# A minibinder on the helical face of cytochrome c oxidase assembly factor 6

The binder covered a mostly helical surface of cytochrome c oxidase assembly factor 6 from Dothideomycetes, where aromatic side chains lay among arginines and small polar residues. All structures and binding outcomes were computed by a model, and none was measured.

Target sequence: MGWLPAWGSTSEPERPSSTSDTANSDDYRPPGRQTRARCWDSRDVFNECLNRNNILDAIKDKDAADKACRKESDLFEKNCASSWVTYFKQRRVAEYEKEQMLKKQEAQTLASR

Starting binder, a 74-residue design with three helices: NYVEEFAKEAKEVMDNLILIFKLFKKKGDEKAIKAQVLLGEDVIDDLGPESEEEEKAYEKYKKEYLEELKKELQ

Computed backbone of the complex, before any changes:
């Protein structure tokens, strides 16, 4: 039998049968959006602390990051799921490496003109 | 506008997952590659589109991500 990933799986009882969802309350904000904003704000605060302390890779240099940015790291890990914390730390490194590669290509192009 | 912000971030997440995946692929560590695929699934499933417009953007970028991921896994 197939053991395919369950992404967008069929037999999902995702049907919200609640007809009490009549959106008469103005400015209802779904909890996911508020949670996401808190997570991403905590990411930004943590990354700014890493910037001040000249730390790029908080996974590889976890001990240094935790020593220099303990409060920010704790809040980030509190406000985000662990997969998001790992992803954002990886993304920071990947974006930096992409930026360095682009700067190197631009410098080589100018030099060969 | 919440829809534009979501669409931008969803695209950034999925594009960056591919970028990170390519970096791991260069290292040639197949166990790390599998772990990274699973991490990506968790992050993507947790994006949480909350309107019809957000869901459209999410499904578009998820489809593109899966196509790119298949190419990288070959």
């Amino acid at each position: 039998m197939g053991w395919l990933p369950a992404w967008g799986s069929t037999s999902e009882p995702e049907r919200p049968s609640s007809t009490s969802d009549t959106a008469n309350s103005d400015d209802y904000r779904p909890p996911g959006r508020q949670t996401r904003a808190r997570c991403w704000d905590s990411r930004d605060v943590f990354n700014e602390c890493l910037n001040r302390n000249n730390i790029l890779d908080a996974i590889k240099d976890k001990d240094a990051a935790d020593k220099a940015c303990r409060k920010e790291s704790d809040l980030f890990e509190k406000n985000c799921a662990s997969s998001w914390v790992t992803y954002f730390k990886q993304r920071r490194v990947a974006e930096y490496e992409k930026e360095q590669m682009l700067k190197k290509q631009e410098a080589q192009t100018l030099a060969s003109r | 506008n919440y829809v534009e912000e979501f669409a931008k971030e969803a695209k950034e997440v999925m594009d960056n997952l591919i970028l990170i995946f390519k970096l791991f692929k260069k290292k040639g560590d197949e166990k790390a590659i599998k772990a990274q695929v699973l991490l990506g699934e968790d992050v993507i499933d947790d994006l949480g589109p909350e309107s019809e417009e957000e869901e459209k953007a999410y499904e578009k970028y998820k489809k593109e991500y899966l196509e790119e991921l298949k190419k990288e896994l070959q």

Each candidate was built on the working design, the best so far, and compared with it. All changes were in the binder.

## Helix 1 and the loop after helix 2

The first candidate was Y2Q+E9G+E12L. Y2 had rested on target R33 and E9 on target W40, while E12 formed a salt bridge with target R91. The candidate came out behind in the prediction. The binder shifted, Q2 stayed on R33, G9 lost steady contact, and L12 only packed against R91. Giving up both the charge pair and the cover over W40 was a plausible cause.

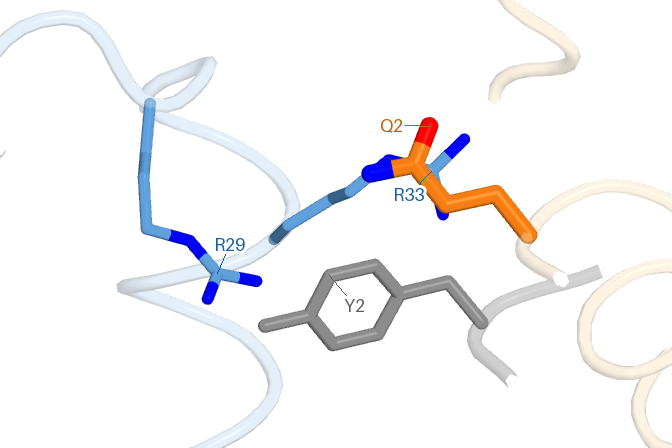
Y2Q near target R29 and R33, with the old side chain gray, the new one orange and target residues blue. Only one of the repeated predictions is pictured each time, with dashes for its possible hydrogen bonds; the description keeps to bonds found in a majority of the models.

N16T+L19Y+G48V altered N16, which lay on target Y87 and R91, L19, on target A94 and K98, and loop residue G48, which grazed target R36. It was superior by the score and became the working design. In a shifted pose, T16 kept the same partners, Y19 lay on A94, and V48 made a backbone hydrogen bond to R36. That bond may have helped, but no change could be credited alone.

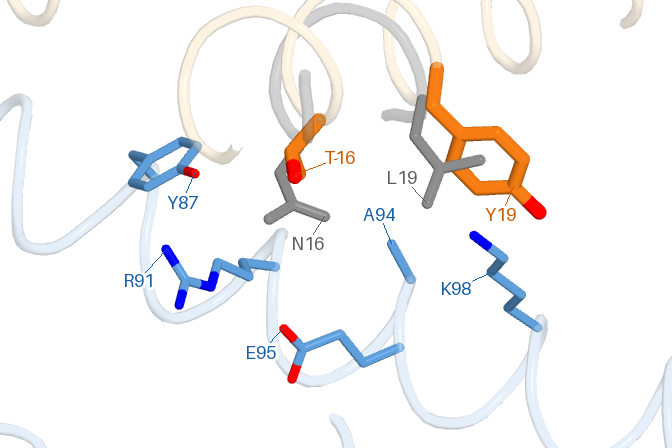
N16T and L19Y beside target Y87, R91, A94, E95 and K98.

K27A shortened a lysine with no steady target contact. The prediction was essentially unchanged, and the lysine stayed. A27 made no contact either, as expected away from the interface.

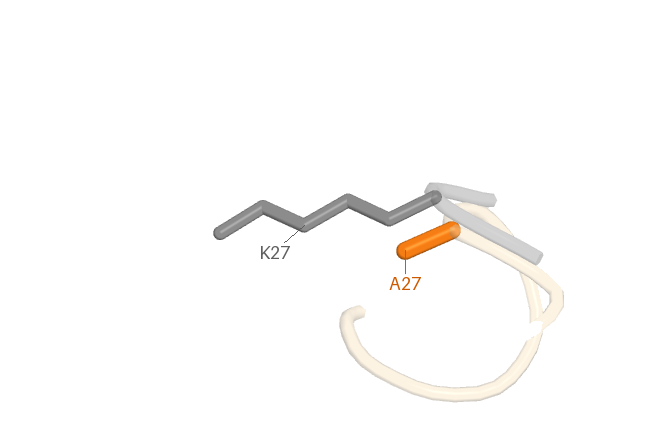
K27A, with no target residue near enough to draw.

## Helix 2 and its neighbors

D46S replaced an aspartate that packed against and hydrogen-bonded to target W84. It came out level and was not adopted. The pose moved and S46 kept the hydrogen bond, suggesting that the negative charge was dispensable.

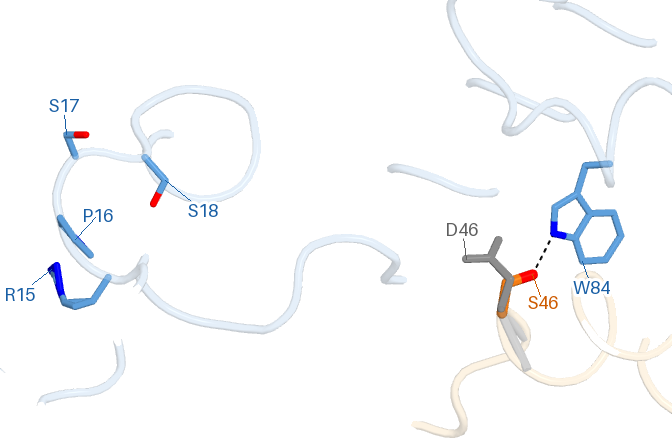
D46S with target W84 and the stretch from R15 to S18.

In Q36M+E54H, Q36 had hydrogen-bonded to target Q90, and E54 on helix 3 had paired with target R33. The combination was expected to hurt binding. M36 merely packed on Q90, H54 had no steady contact, and a salt bridge from binder E9 to target R91 disappeared. The lost polar pairings probably mattered.

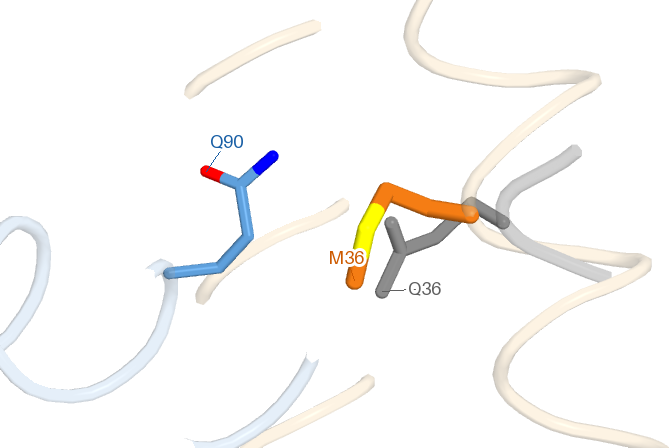
Q36M next to target Q90.

V43F+D46I changed V43, seated on target S83, W84 and Y87, along with D46, the partner of W84. This candidate was far inferior by the score. F43 touched the same residues, but I46 could not make the side-chain hydrogen bond, and the E9 bridge and contacts with target R36 were lost. Phenylalanine may have been too bulky for this central seat.

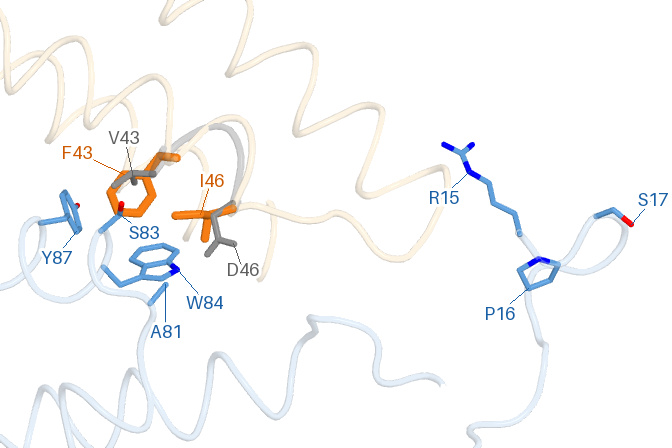
V43F and D46I with target S83, W84, Y87 and nearby residues.

L17W+D46L involved L17, which lay on target Y87, and again D46 at target W84. The prediction put it far behind. W17 stayed on Y87 and L46 packed on W84 and target P31, but the binder shifted and lost the hydrogen bond at 46 and the E9 bridge. Crowding by the large indole was one possible reason.

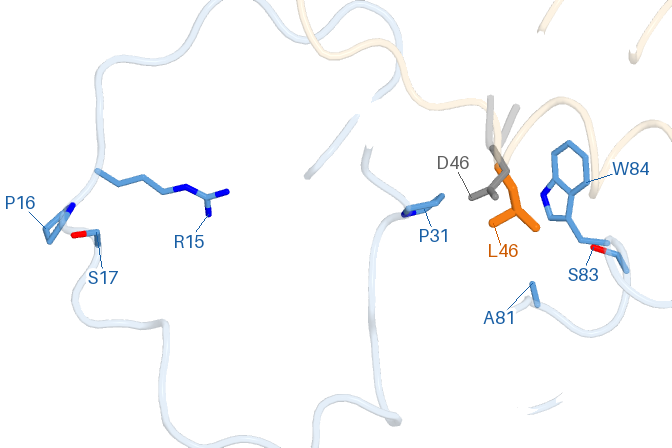
D46L with target P31, S83, W84 and nearby residues.

L17V+L39F replaced two leucines, L17 on target Y87 and L39 on target S83, T86 and Y87. It was expected to hurt binding greatly. Both new residues kept the same partners, so the contacts did not explain the drop.

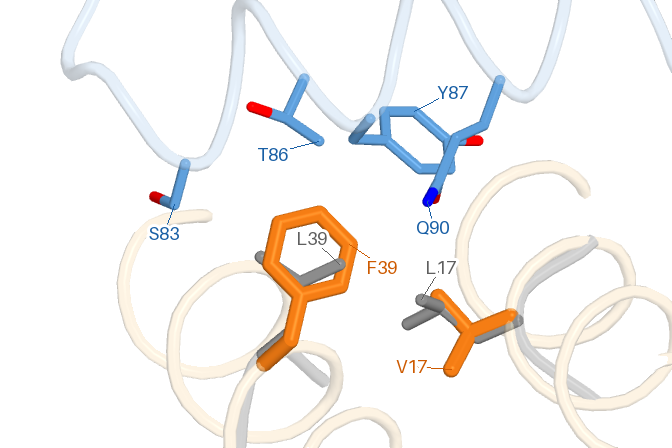
L17V and L39F near target S83, T86, Y87 and Q90, with the old binder overlaid on the new pose.

## Around target W40, W84 and R91

E9M+E12D altered two glutamates that both bridged to target R91. E9 also lay on target W40, and E12 sat close to the like-charged target E95. The pair came out ahead in the prediction and was carried forward. M9 packed on W40 and target R36, while D12 kept the R91 bridge without approaching E95. Methionine probably suited the indole surface, and the shorter acid may have eased repulsion, though the effects were not separated.

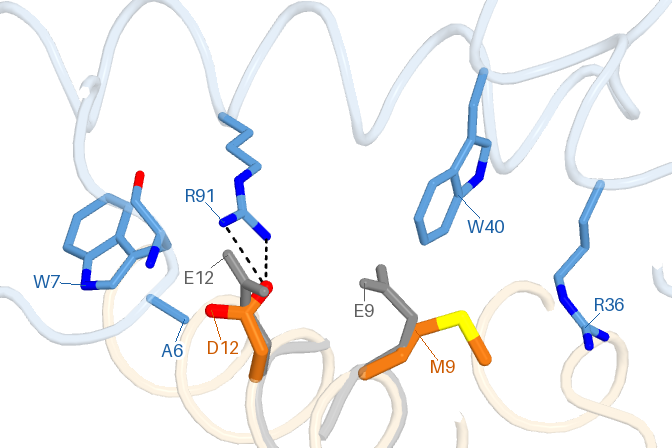
E9M and E12D near target R36, W40 and R91, with the old binder overlaid on the new pose.

Y19L+D46G replaced Y19, now lying on target A94 and K98, and D46, still bonded to target W84. The prediction hardly moved, and the working design stood. L19 only brushed A94 and G46 only brushed W84, but binder L23 reached A94 and the V43 backbone hydrogen-bonded to W84. Gains and losses may have cancelled.

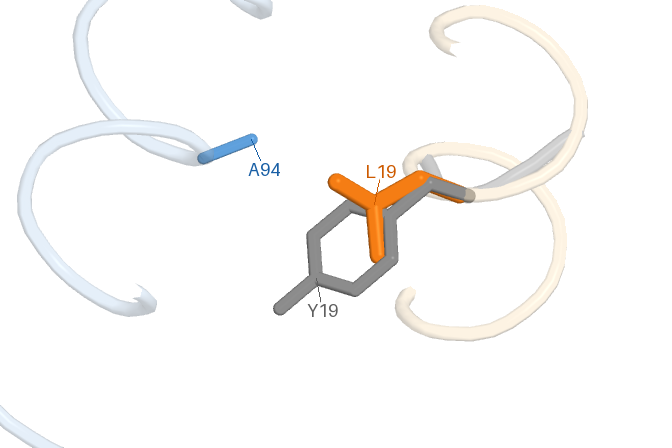
Y19L at target A94, with the old binder overlaid on the new pose.

F6Y+V43I+L47R changed F6, which grazed target R36, V43 on target S83, W84 and Y87, and L47 on W84. It fell far behind by the score. Y6 packed on R36 and I43 kept its partners, but R47 had no steady contact and D46 no longer packed on W84. Swapping a hydrophobic neighbor of that tryptophan for a charge was a likely cost.

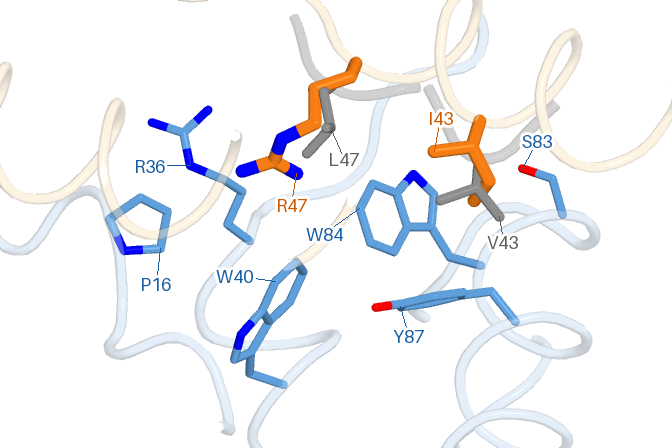
V43I and L47R near target R36, W40, S83, W84 and Y87, with the old binder overlaid on the new pose.

D12K+L39T replaced the acid paired with target R91 and the leucine on target S83 and T86. The candidate was inferior by the score. K12 found a salt bridge with target E95 but brought positive charge beside R91, apparently a poor trade. T39 kept its partners, while binder Y19 left target K98.

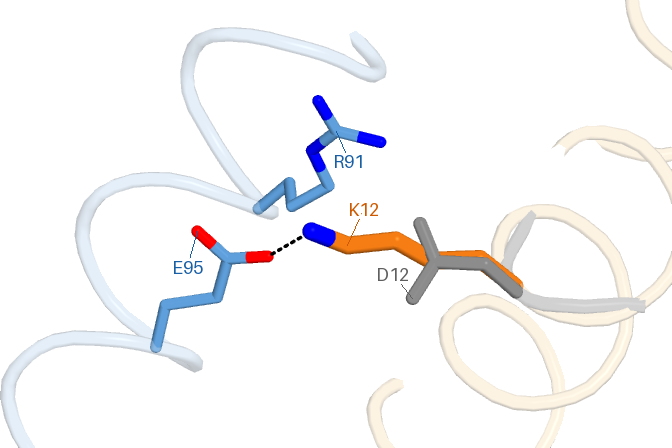
D12K with target R91 and E95, with the old binder overlaid on the new pose.

## Along helices 1 and 2

Y2A+D12M+Y19W altered Y2 on target R33, D12 at target R91, and Y19 on target A94 and K98. A large loss in binding was predicted. A2 reached R33 through a backbone hydrogen bond, M12 barely met R91 and target Y87, and W19 packed only on K98. Every candidate lacking an acid at 12 had fared worse, which pointed to that salt bridge, although each carried other changes.

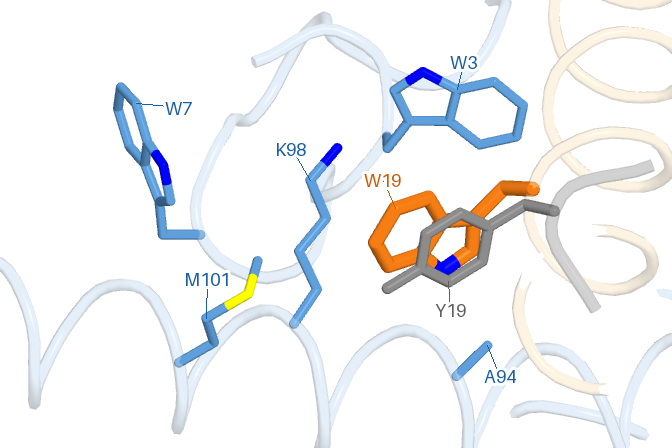
Y19W near target W3, W7, A94, K98 and M101.

In V13I+L39A, V13 had sat on target W84 and Y87, and L39 on target S83 and T86. The prediction ranked it far below the working design. The pose shifted, with I13 keeping both aromatic partners and A39 scarcely reaching S83. Lost packing at 39, extra bulk at 13, or both could have been responsible.

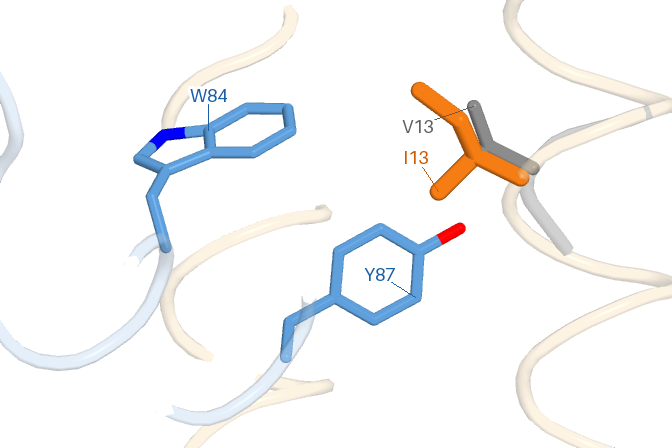
V13I against target W84 and Y87, with the old binder overlaid on the new pose.

T16Y+D46L replaced T16, on target Y87 and R91, and D46, on target W84. It was about equal by the score and was set aside. Y16 left Y87 and lay along target R91, A94 and E95. L46 packed on W84, and the V43 backbone bond to W84 reappeared. Leucine at 46 was thus tolerable here, hinting that L17W had driven the earlier drop.

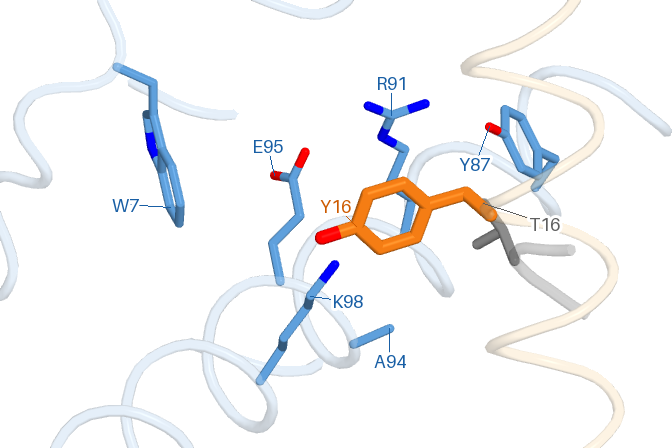
T16Y with target W7, Y87, R91, A94, E95 and K98.

D46G alone removed the side chain that packed against and hydrogen-bonded to target W84. It was expected to help binding and entered the working design. G46 hardly touched W84, but the V43 backbone hydrogen-bonded to it, while binder I20 gained target R91 and binder E50 gained target P30. The backbone bond had also appeared in level candidates, so the benefit perhaps came from closer seating overall. The tie for Y19L+D46G now suggested that Y19L had offset this gain.

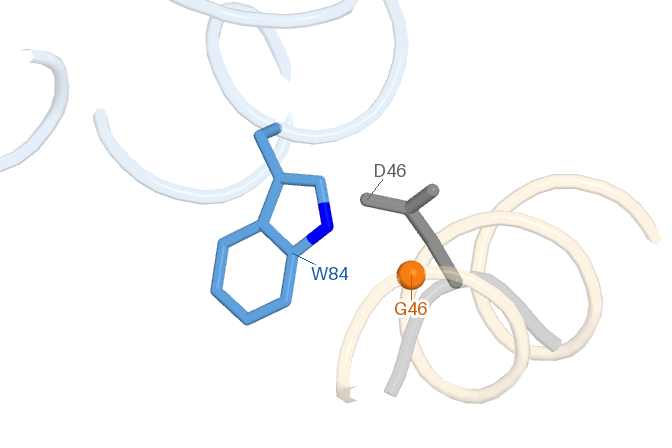
D46G beside target W84.

V13Y+T16Q changed V13, on target W84 and Y87, and T16, which lay on Y87 and now hydrogen-bonded to target R91. It came out far behind in the prediction. Y13 spread across target W40, W84, Y87, F88 and R91, while Q16 lost both Y87 and the hydrogen bond. Despite its wider reach, tyrosine probably overfilled a site suited to valine.

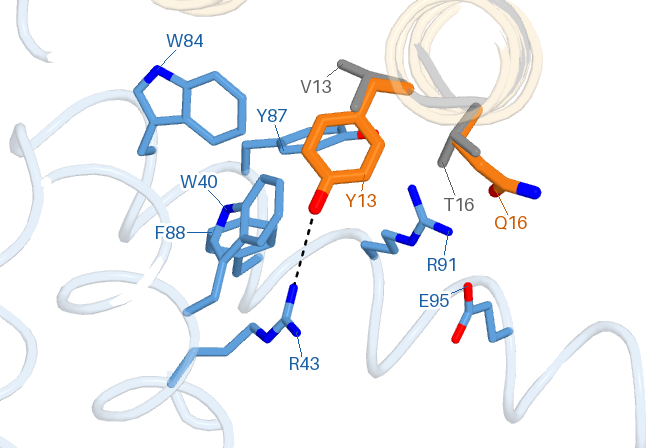
V13Y and T16Q near target W40, W84, Y87, F88 and R91, with the old binder overlaid on the new pose.

## What the predictions favored

The best design carried E9M+E12D+N16T+L19Y+D46G+G48V. It was far superior to the start by the score, and its interface was predicted with confidence.

Final binder: NYVEEFAKMAKDVMDTLIYIFKLFKKKGDEKAIKAQVLLGEDVIDGLVPESEEEEKAYEKYKKEYLEELKKELQ

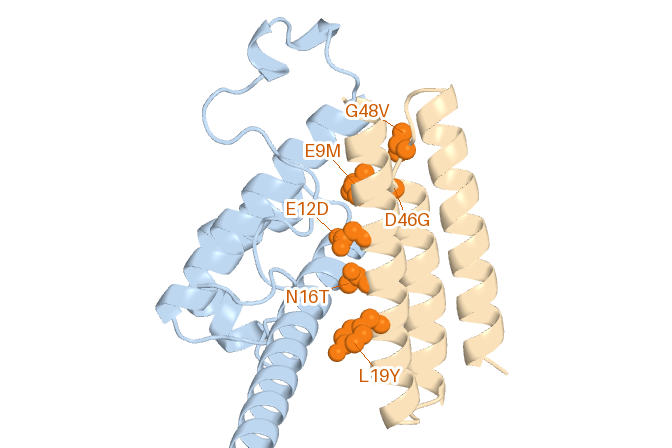
The final complex, with the target pale blue, the binder pale orange and side chains differing from the start as orange spheres.

At the center, the predictions favored compact aliphatic side chains around target W84 and Y87: binder V13, L17, I20, V43 and L47, with L39 on target S83 and T86. Glycine was preferred at 46, the only gain traced to a single change. Binder M9 covered target W40 and R36, and Y19 lay over target A94 and K98.

Around that center, the predictions favored matched polar partners: a short acid at binder 12 and threonine at 16 for target R91, binder Q36 for target Q90, and binder E50 and E54 for target R33.

The changes to avoid, mostly inferred from combinations, were added bulk at 13, 17 or 43, departures from leucine at 39, positive charge at 12 or 47, and loss of the salt bridges to the target's arginines.